# Designing a minibinder for a DUF538 domain-containing protein from Pinidae

Target sequence: MALEIKQENNATLVQGEGALDKAIEVIESFGLPGGLLPLQDVYEAGIVEETGEVWIKMKGEVKHYFKKADKNCIYQPLISCKMEKKKMKDIKGVKAKDMLIWVPVNEIVVDDKEPPKVHFKSIGGLSRTFPVEYYARGE

Starting binder: MAEYERLHDDMVDAYERLKDSDNKALFREHNRLVRKAYRILDRAVKGEFESERAFEREVRQLRREFDRRVGPYLN

All structures and outcomes here are computed predictions, unverified by measurement.

## Y38→I and D42→P

If we introduce Y38→I and D42→P into the starting binder, our baseline, should we expect improvement?

Result: No, expect a large decline. In the binder's second helix, Y38 lies against target M99, I123 and L126, while D42 grazes M99. The candidate has no reliable docking position. Losing the ring or breaking the helix with proline could each be responsible.

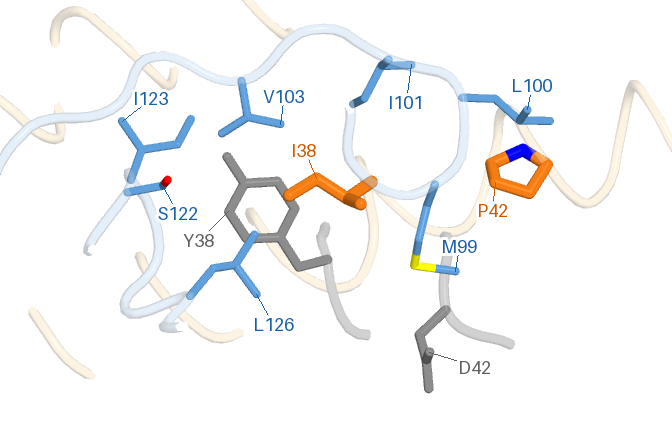
Y38→I and D42→P near target M99, I123 and L126, with old side chains gray, new ones orange and target residues blue. Here and below, any dashes link polar atoms that lie close in one sampled model; the text goes by what most predictions agree on, which may be fewer bonds.

## V34→I and K36→E

Suppose V34→I and K36→E are present. Is the predicted binding poorer?

Result: No, better, and this becomes the baseline. Both sit in helix 2. I34 keeps valine's contacts with target I123 and G124, perhaps filling the space better, while position 36 makes no lasting contact. Binder Y15 and N31 gain hydrogen bonds to the target, but neither replacement can be credited alone.

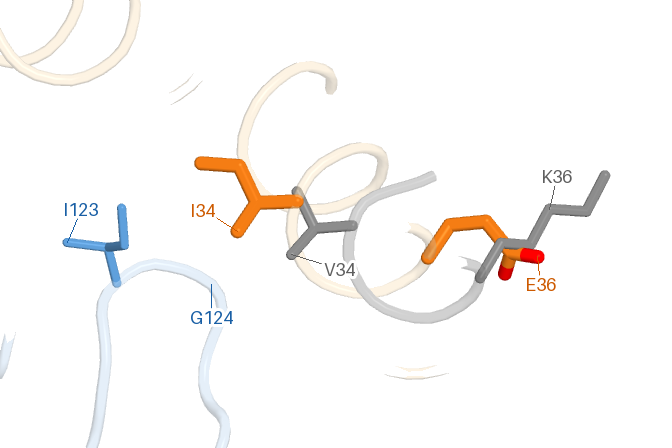
V34→I and K36→E, with target I123 and G124.

## E5→Y and L41→F

Rank E5→Y with L41→F against the baseline: which is predicted to bind more strongly?

Result: The baseline, by far. E5 in helix 1 only brushes target I101, whereas L41 in helix 2 rests on M99 and I101. The model cannot place the candidate confidently, so contacts offer no explanation.

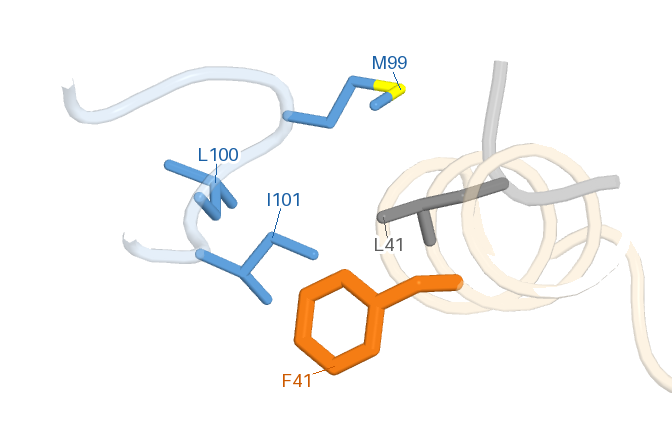
L41→F beside target M99, L100 and I101.

## H8→Y and A44→K

If we introduce H8→Y and A44→K, should we expect improvement?

Result: Yes, improvement is expected, and both are carried forward. In helix 1, H8 meets only target I101, but tyrosine also reaches V103, P104 and I123. Its larger ring plausibly suits this hydrophobic strand surface. Position 44 in helix 2 stays clear of the target, though its contribution is not tested separately.

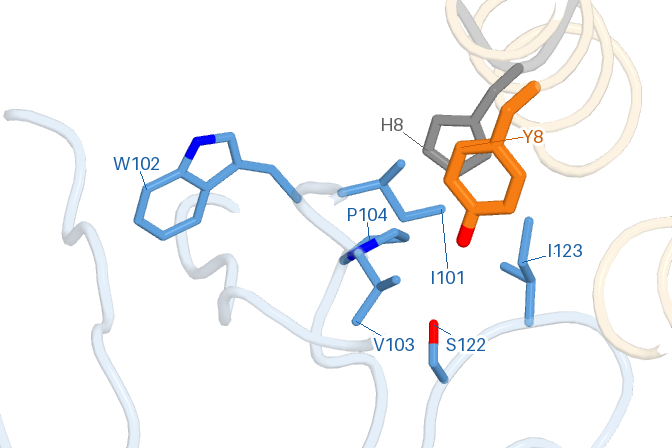
H8→Y against target I101, V103, P104 and I123.

## Y8→A

Suppose Y8→A is present. Is the predicted binding poorer?

Result: Yes, much poorer, so Y8 stays. Alanine retains only target I101, and binder Y38 loses its hydrogen bond to the target's I123 backbone. This lone replacement suggests that the ring's broad coverage supports the interface.

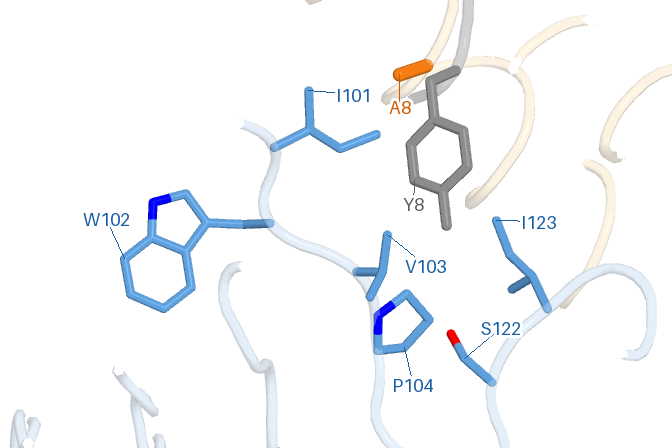
Y8→A near target I101, V103, P104 and I123.

## R35→A and L41→D

Rank R35→A with L41→D against the baseline: which is predicted to bind more strongly?

Result: The baseline, by a wide margin. Position 35 in helix 2 skims target G124 either way. D41 keeps M99 and hydrogen-bonds to the target's L100 backbone, but loses I101. Placing a charge among hydrophobic side chains may cost more than that bond repays.

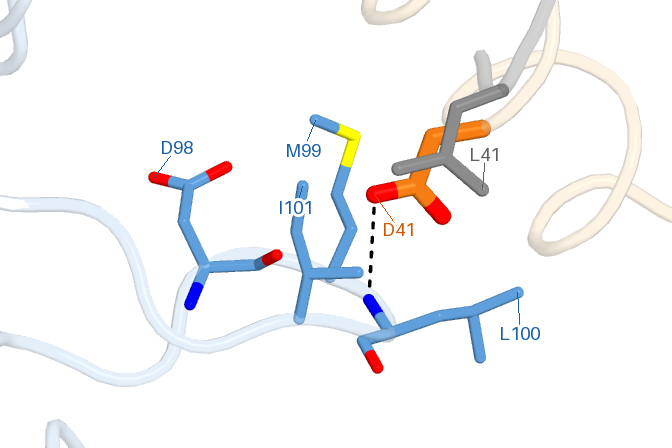
L41→D beside target M99, L100 and I101.

## D13→E

If we introduce D13→E, should we expect improvement?

Result: No, expect no meaningful change; D13 stays. This helix 1 position keeps its charge, and neither side chain engages the target consistently.

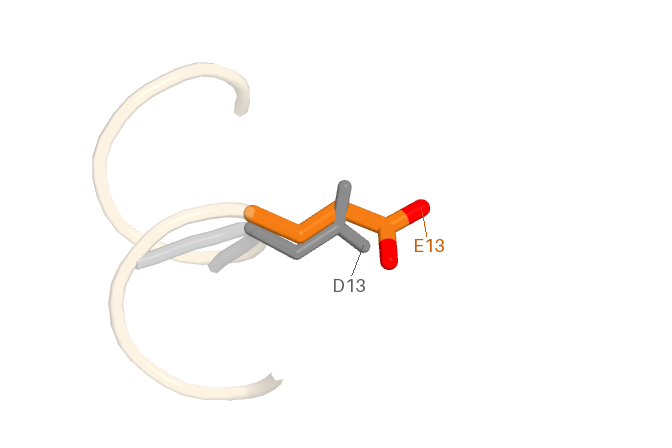
D13→E, with no target residue near enough to draw.

## K19→H

Suppose K19→H is present. Is the predicted binding poorer?

Result: Yes, poorer, so K19 stays. In helix 1, K19 lies near the target's similarly charged K92. Histidine removes that pairing and just brushes target D90. Relieving repulsion ought to help, so the contacts leave this decline unexplained.

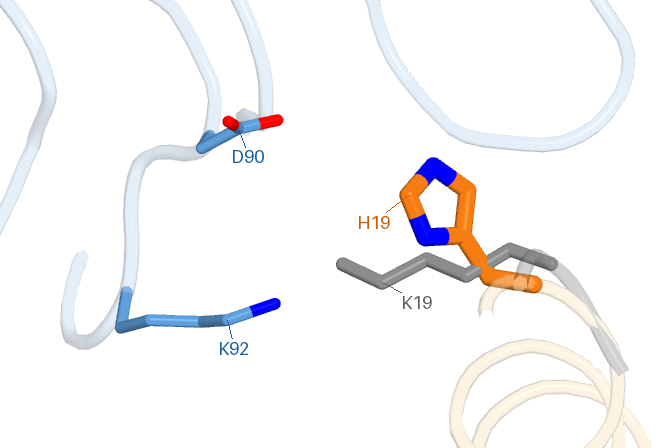
K19→H near target D90 and K92.

## R35→S and L41→W

Rank R35→S with L41→W against the baseline: which is predicted to bind more strongly?

Result: The baseline, by far. S35, like arginine, grazes target G124. W41 keeps M99 and I101 and hydrogen-bonds to the M99 backbone, but binder Y4 loses target I101, and binder Y8 loses V103 and P104. The bulky ring may displace helix 1, outweighing the new hydrogen bonds.

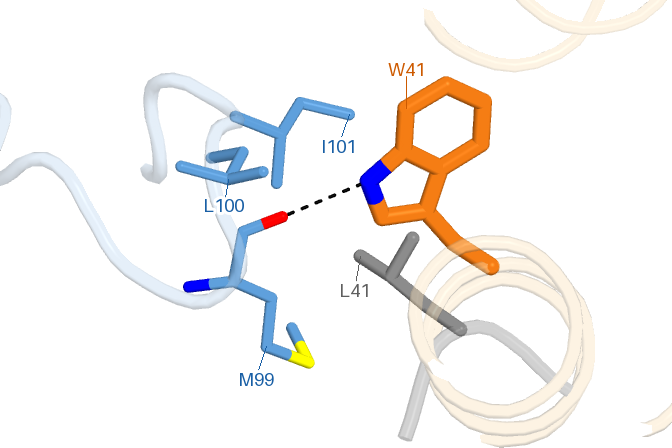
L41→W beside target M99, L100 and I101.

## Y4→F and D42→N

If we introduce Y4→F and D42→N, should we expect improvement?

Result: No, expect about the same, and the baseline stands. Either ring at position 4 in helix 1 rests on target I101, suggesting that the hydroxyl is dispensable. Position 42 still only skims target M99.

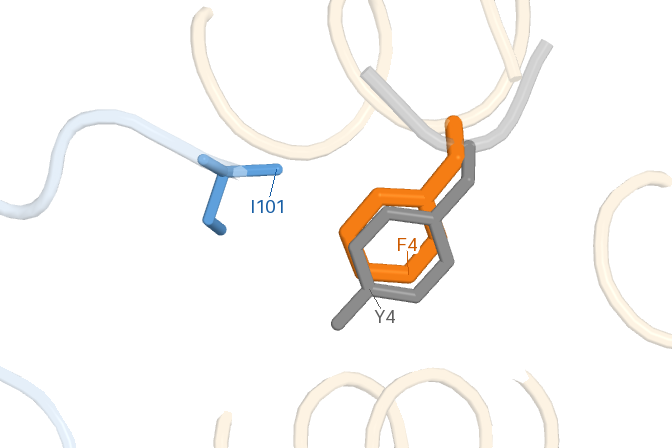
Y4→F against target I101.

## I34→A and R35→K

Suppose I34→A and R35→K are present. Is the predicted binding poorer?

Result: Yes, far poorer, and both are discarded. The binder docks differently: position 34 leaves target I123 and G124 for M99, and position 35 moves from G124 to I101. Alanine may be too small to hold the original arrangement, though lysine could contribute.

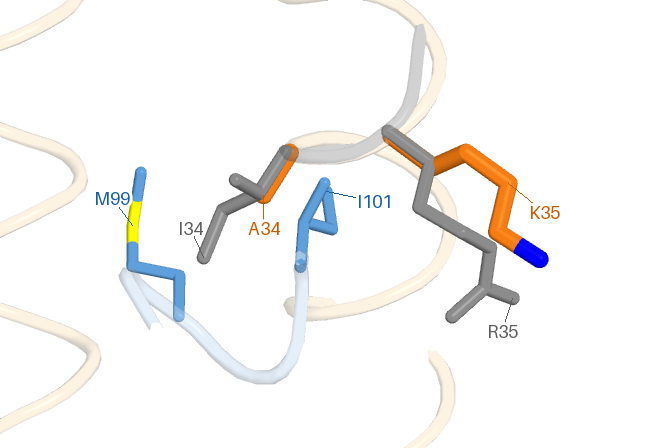
I34→A and R35→K near target M99 and I101, with the old binder laid onto the new pose.

## Y8→L and L41→M

Rank Y8→L with L41→M against the baseline: which is predicted to bind more strongly?

Result: The baseline, by a large margin. M41 preserves leucine's contacts with target M99 and I101, but L8 trades tyrosine's broad coverage for glancing contact with I101 and W102. Although M41 is not cleared of blame, this echoes Y8→A: hydrophobicity alone seems insufficient at position 8.

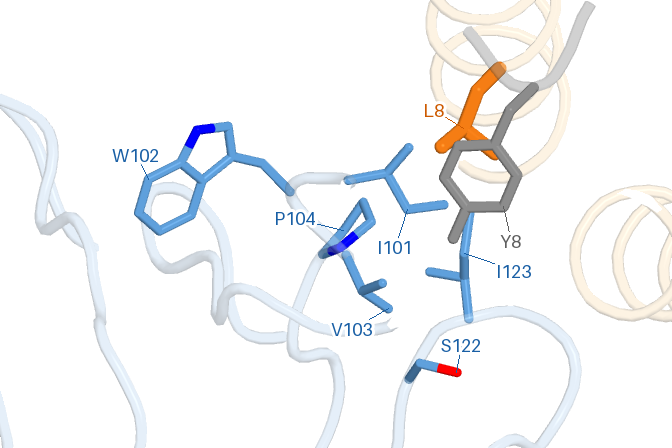
Y8→L near target I101, W102, V103 and P104.

## Y38→R

If we introduce Y38→R, should we expect improvement?

Result: No, expect a steep decline; Y38 stays. Tyrosine contacts target M99, I123, G124 and L126 and hydrogen-bonds to the I123 backbone. Arginine keeps only L126 of these and forms a salt bridge with target D98, while approaching the positive R128. The bridge apparently cannot replace the ring's fit.

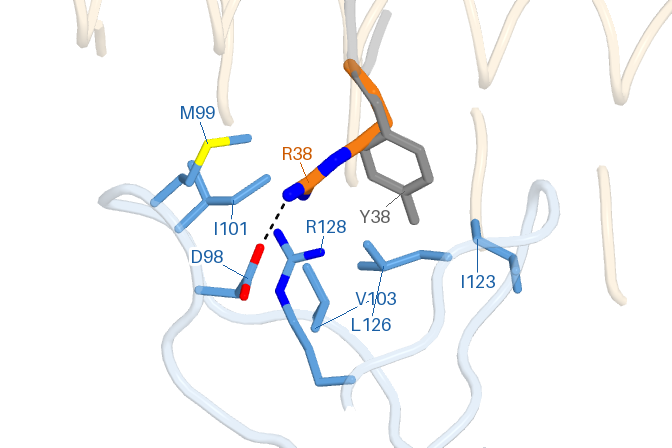
Y38→R among target D98, M99, I123, L126 and R128.

## Y38→M

Suppose Y38→M is present. Is the predicted binding poorer?

Result: Yes, much poorer, so Y38 remains. Methionine only brushes target M99 and L126 and cannot supply the hydrogen bond, while binder Y8 loses target I123. With charged and nonpolar substitutes both faring badly, tyrosine's shape and hydroxyl probably matter.

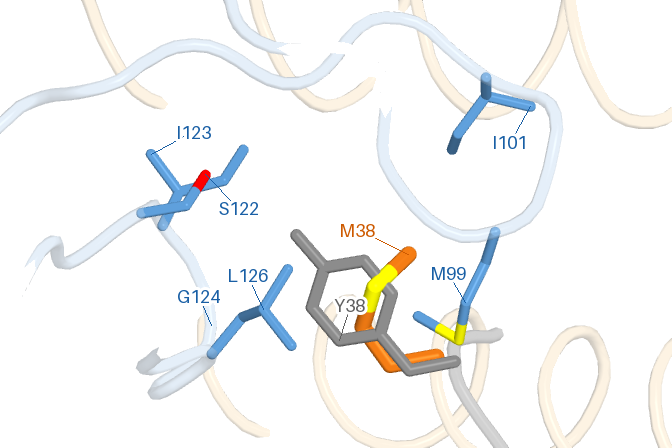
Y38→M near target M99, I123 and L126.

## A37→L

Rank A37→L against the baseline: which is predicted to bind more strongly?

Result: The candidate appears stronger and becomes the baseline. Neither side chain at this helix 2 position holds a target contact. Yet binder Y4 gains target L100, binder R35 settles against G124, and binder N31 hydrogen-bonds to that glycine's backbone. Leucine may act indirectly, by adjusting how the binder's helices fit together.

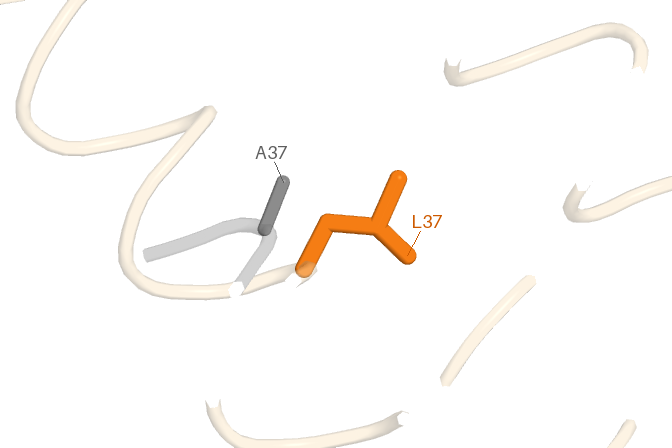
A37→L, with no target residue near enough to draw.

## Y15→D and I34→L

If we introduce Y15→D and I34→L, should we expect improvement?

Result: No, expect a large decline, and both are dropped. Position 15 in helix 1 still meets target I123, and position 34 still meets I123 and G124. However, binder Y8 loses P104 and I123, and binder R35 loses G124. A charge against I123 or leucine's different branching could each disturb the fit.

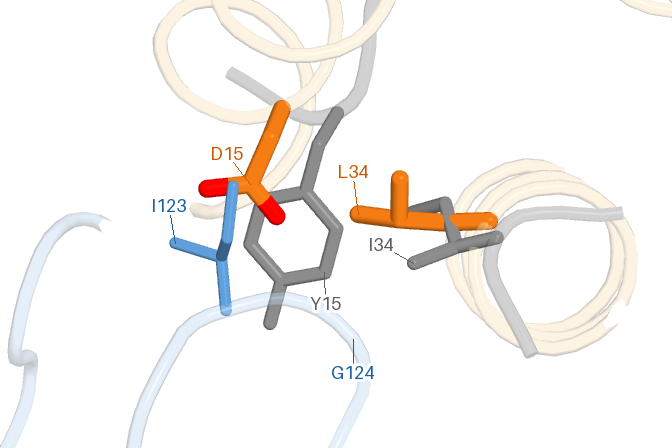
Y15→D and I34→L beside target I123 and G124.

## What the target wants

The best design carries H8→Y, V34→I, K36→E, A37→L and A44→K. It is predicted to bind far better than the start, with a confidently modelled interface.

Final binder: MAEYERLYDDMVDAYERLKDSDNKALFREHNRLIRELYRILDRKVKGEFESERAFEREVRQLRREFDRRVGPYLN

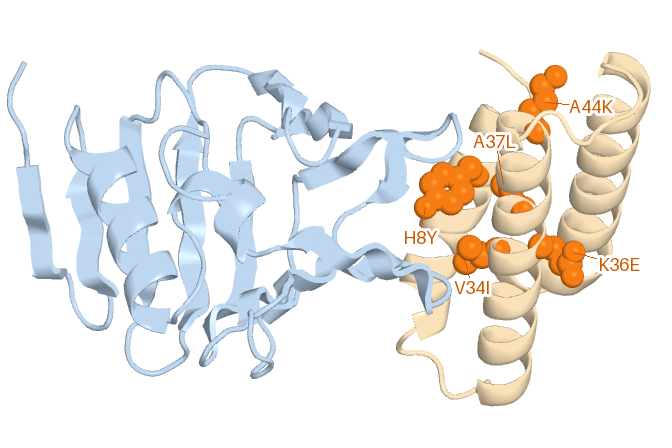
The final complex, with the target pale blue, the binder pale orange and side chains changed from the start as orange spheres.

The predictions favor close hydrophobic coverage of target M99 through P104, together with I123, G124 and L126. The clearest preferences are for binder Y8, spanning I101, V103, P104 and I123, and binder Y38, which combines ring contacts with a hydrogen bond to the I123 backbone.

Around them, the predictions favor an aromatic ring at binder position 4 and leucine at 37, just outside the interface. Binder V12, Y15 and I34 cover target I123, while binder L41 and V45 cover M99. Keeping Y15, I34 and L41 looks prudent, though their replacements were only tested in pairs. Keep K19 too, despite its positive neighbor on the target.

The predictions argue against giving up either central tyrosine and, less directly, against charges on the hydrophobic patch, bulky rings at 41 or proline in helix 2. A new hydrogen bond or salt bridge is not expected to make up for lost hydrophobic fit.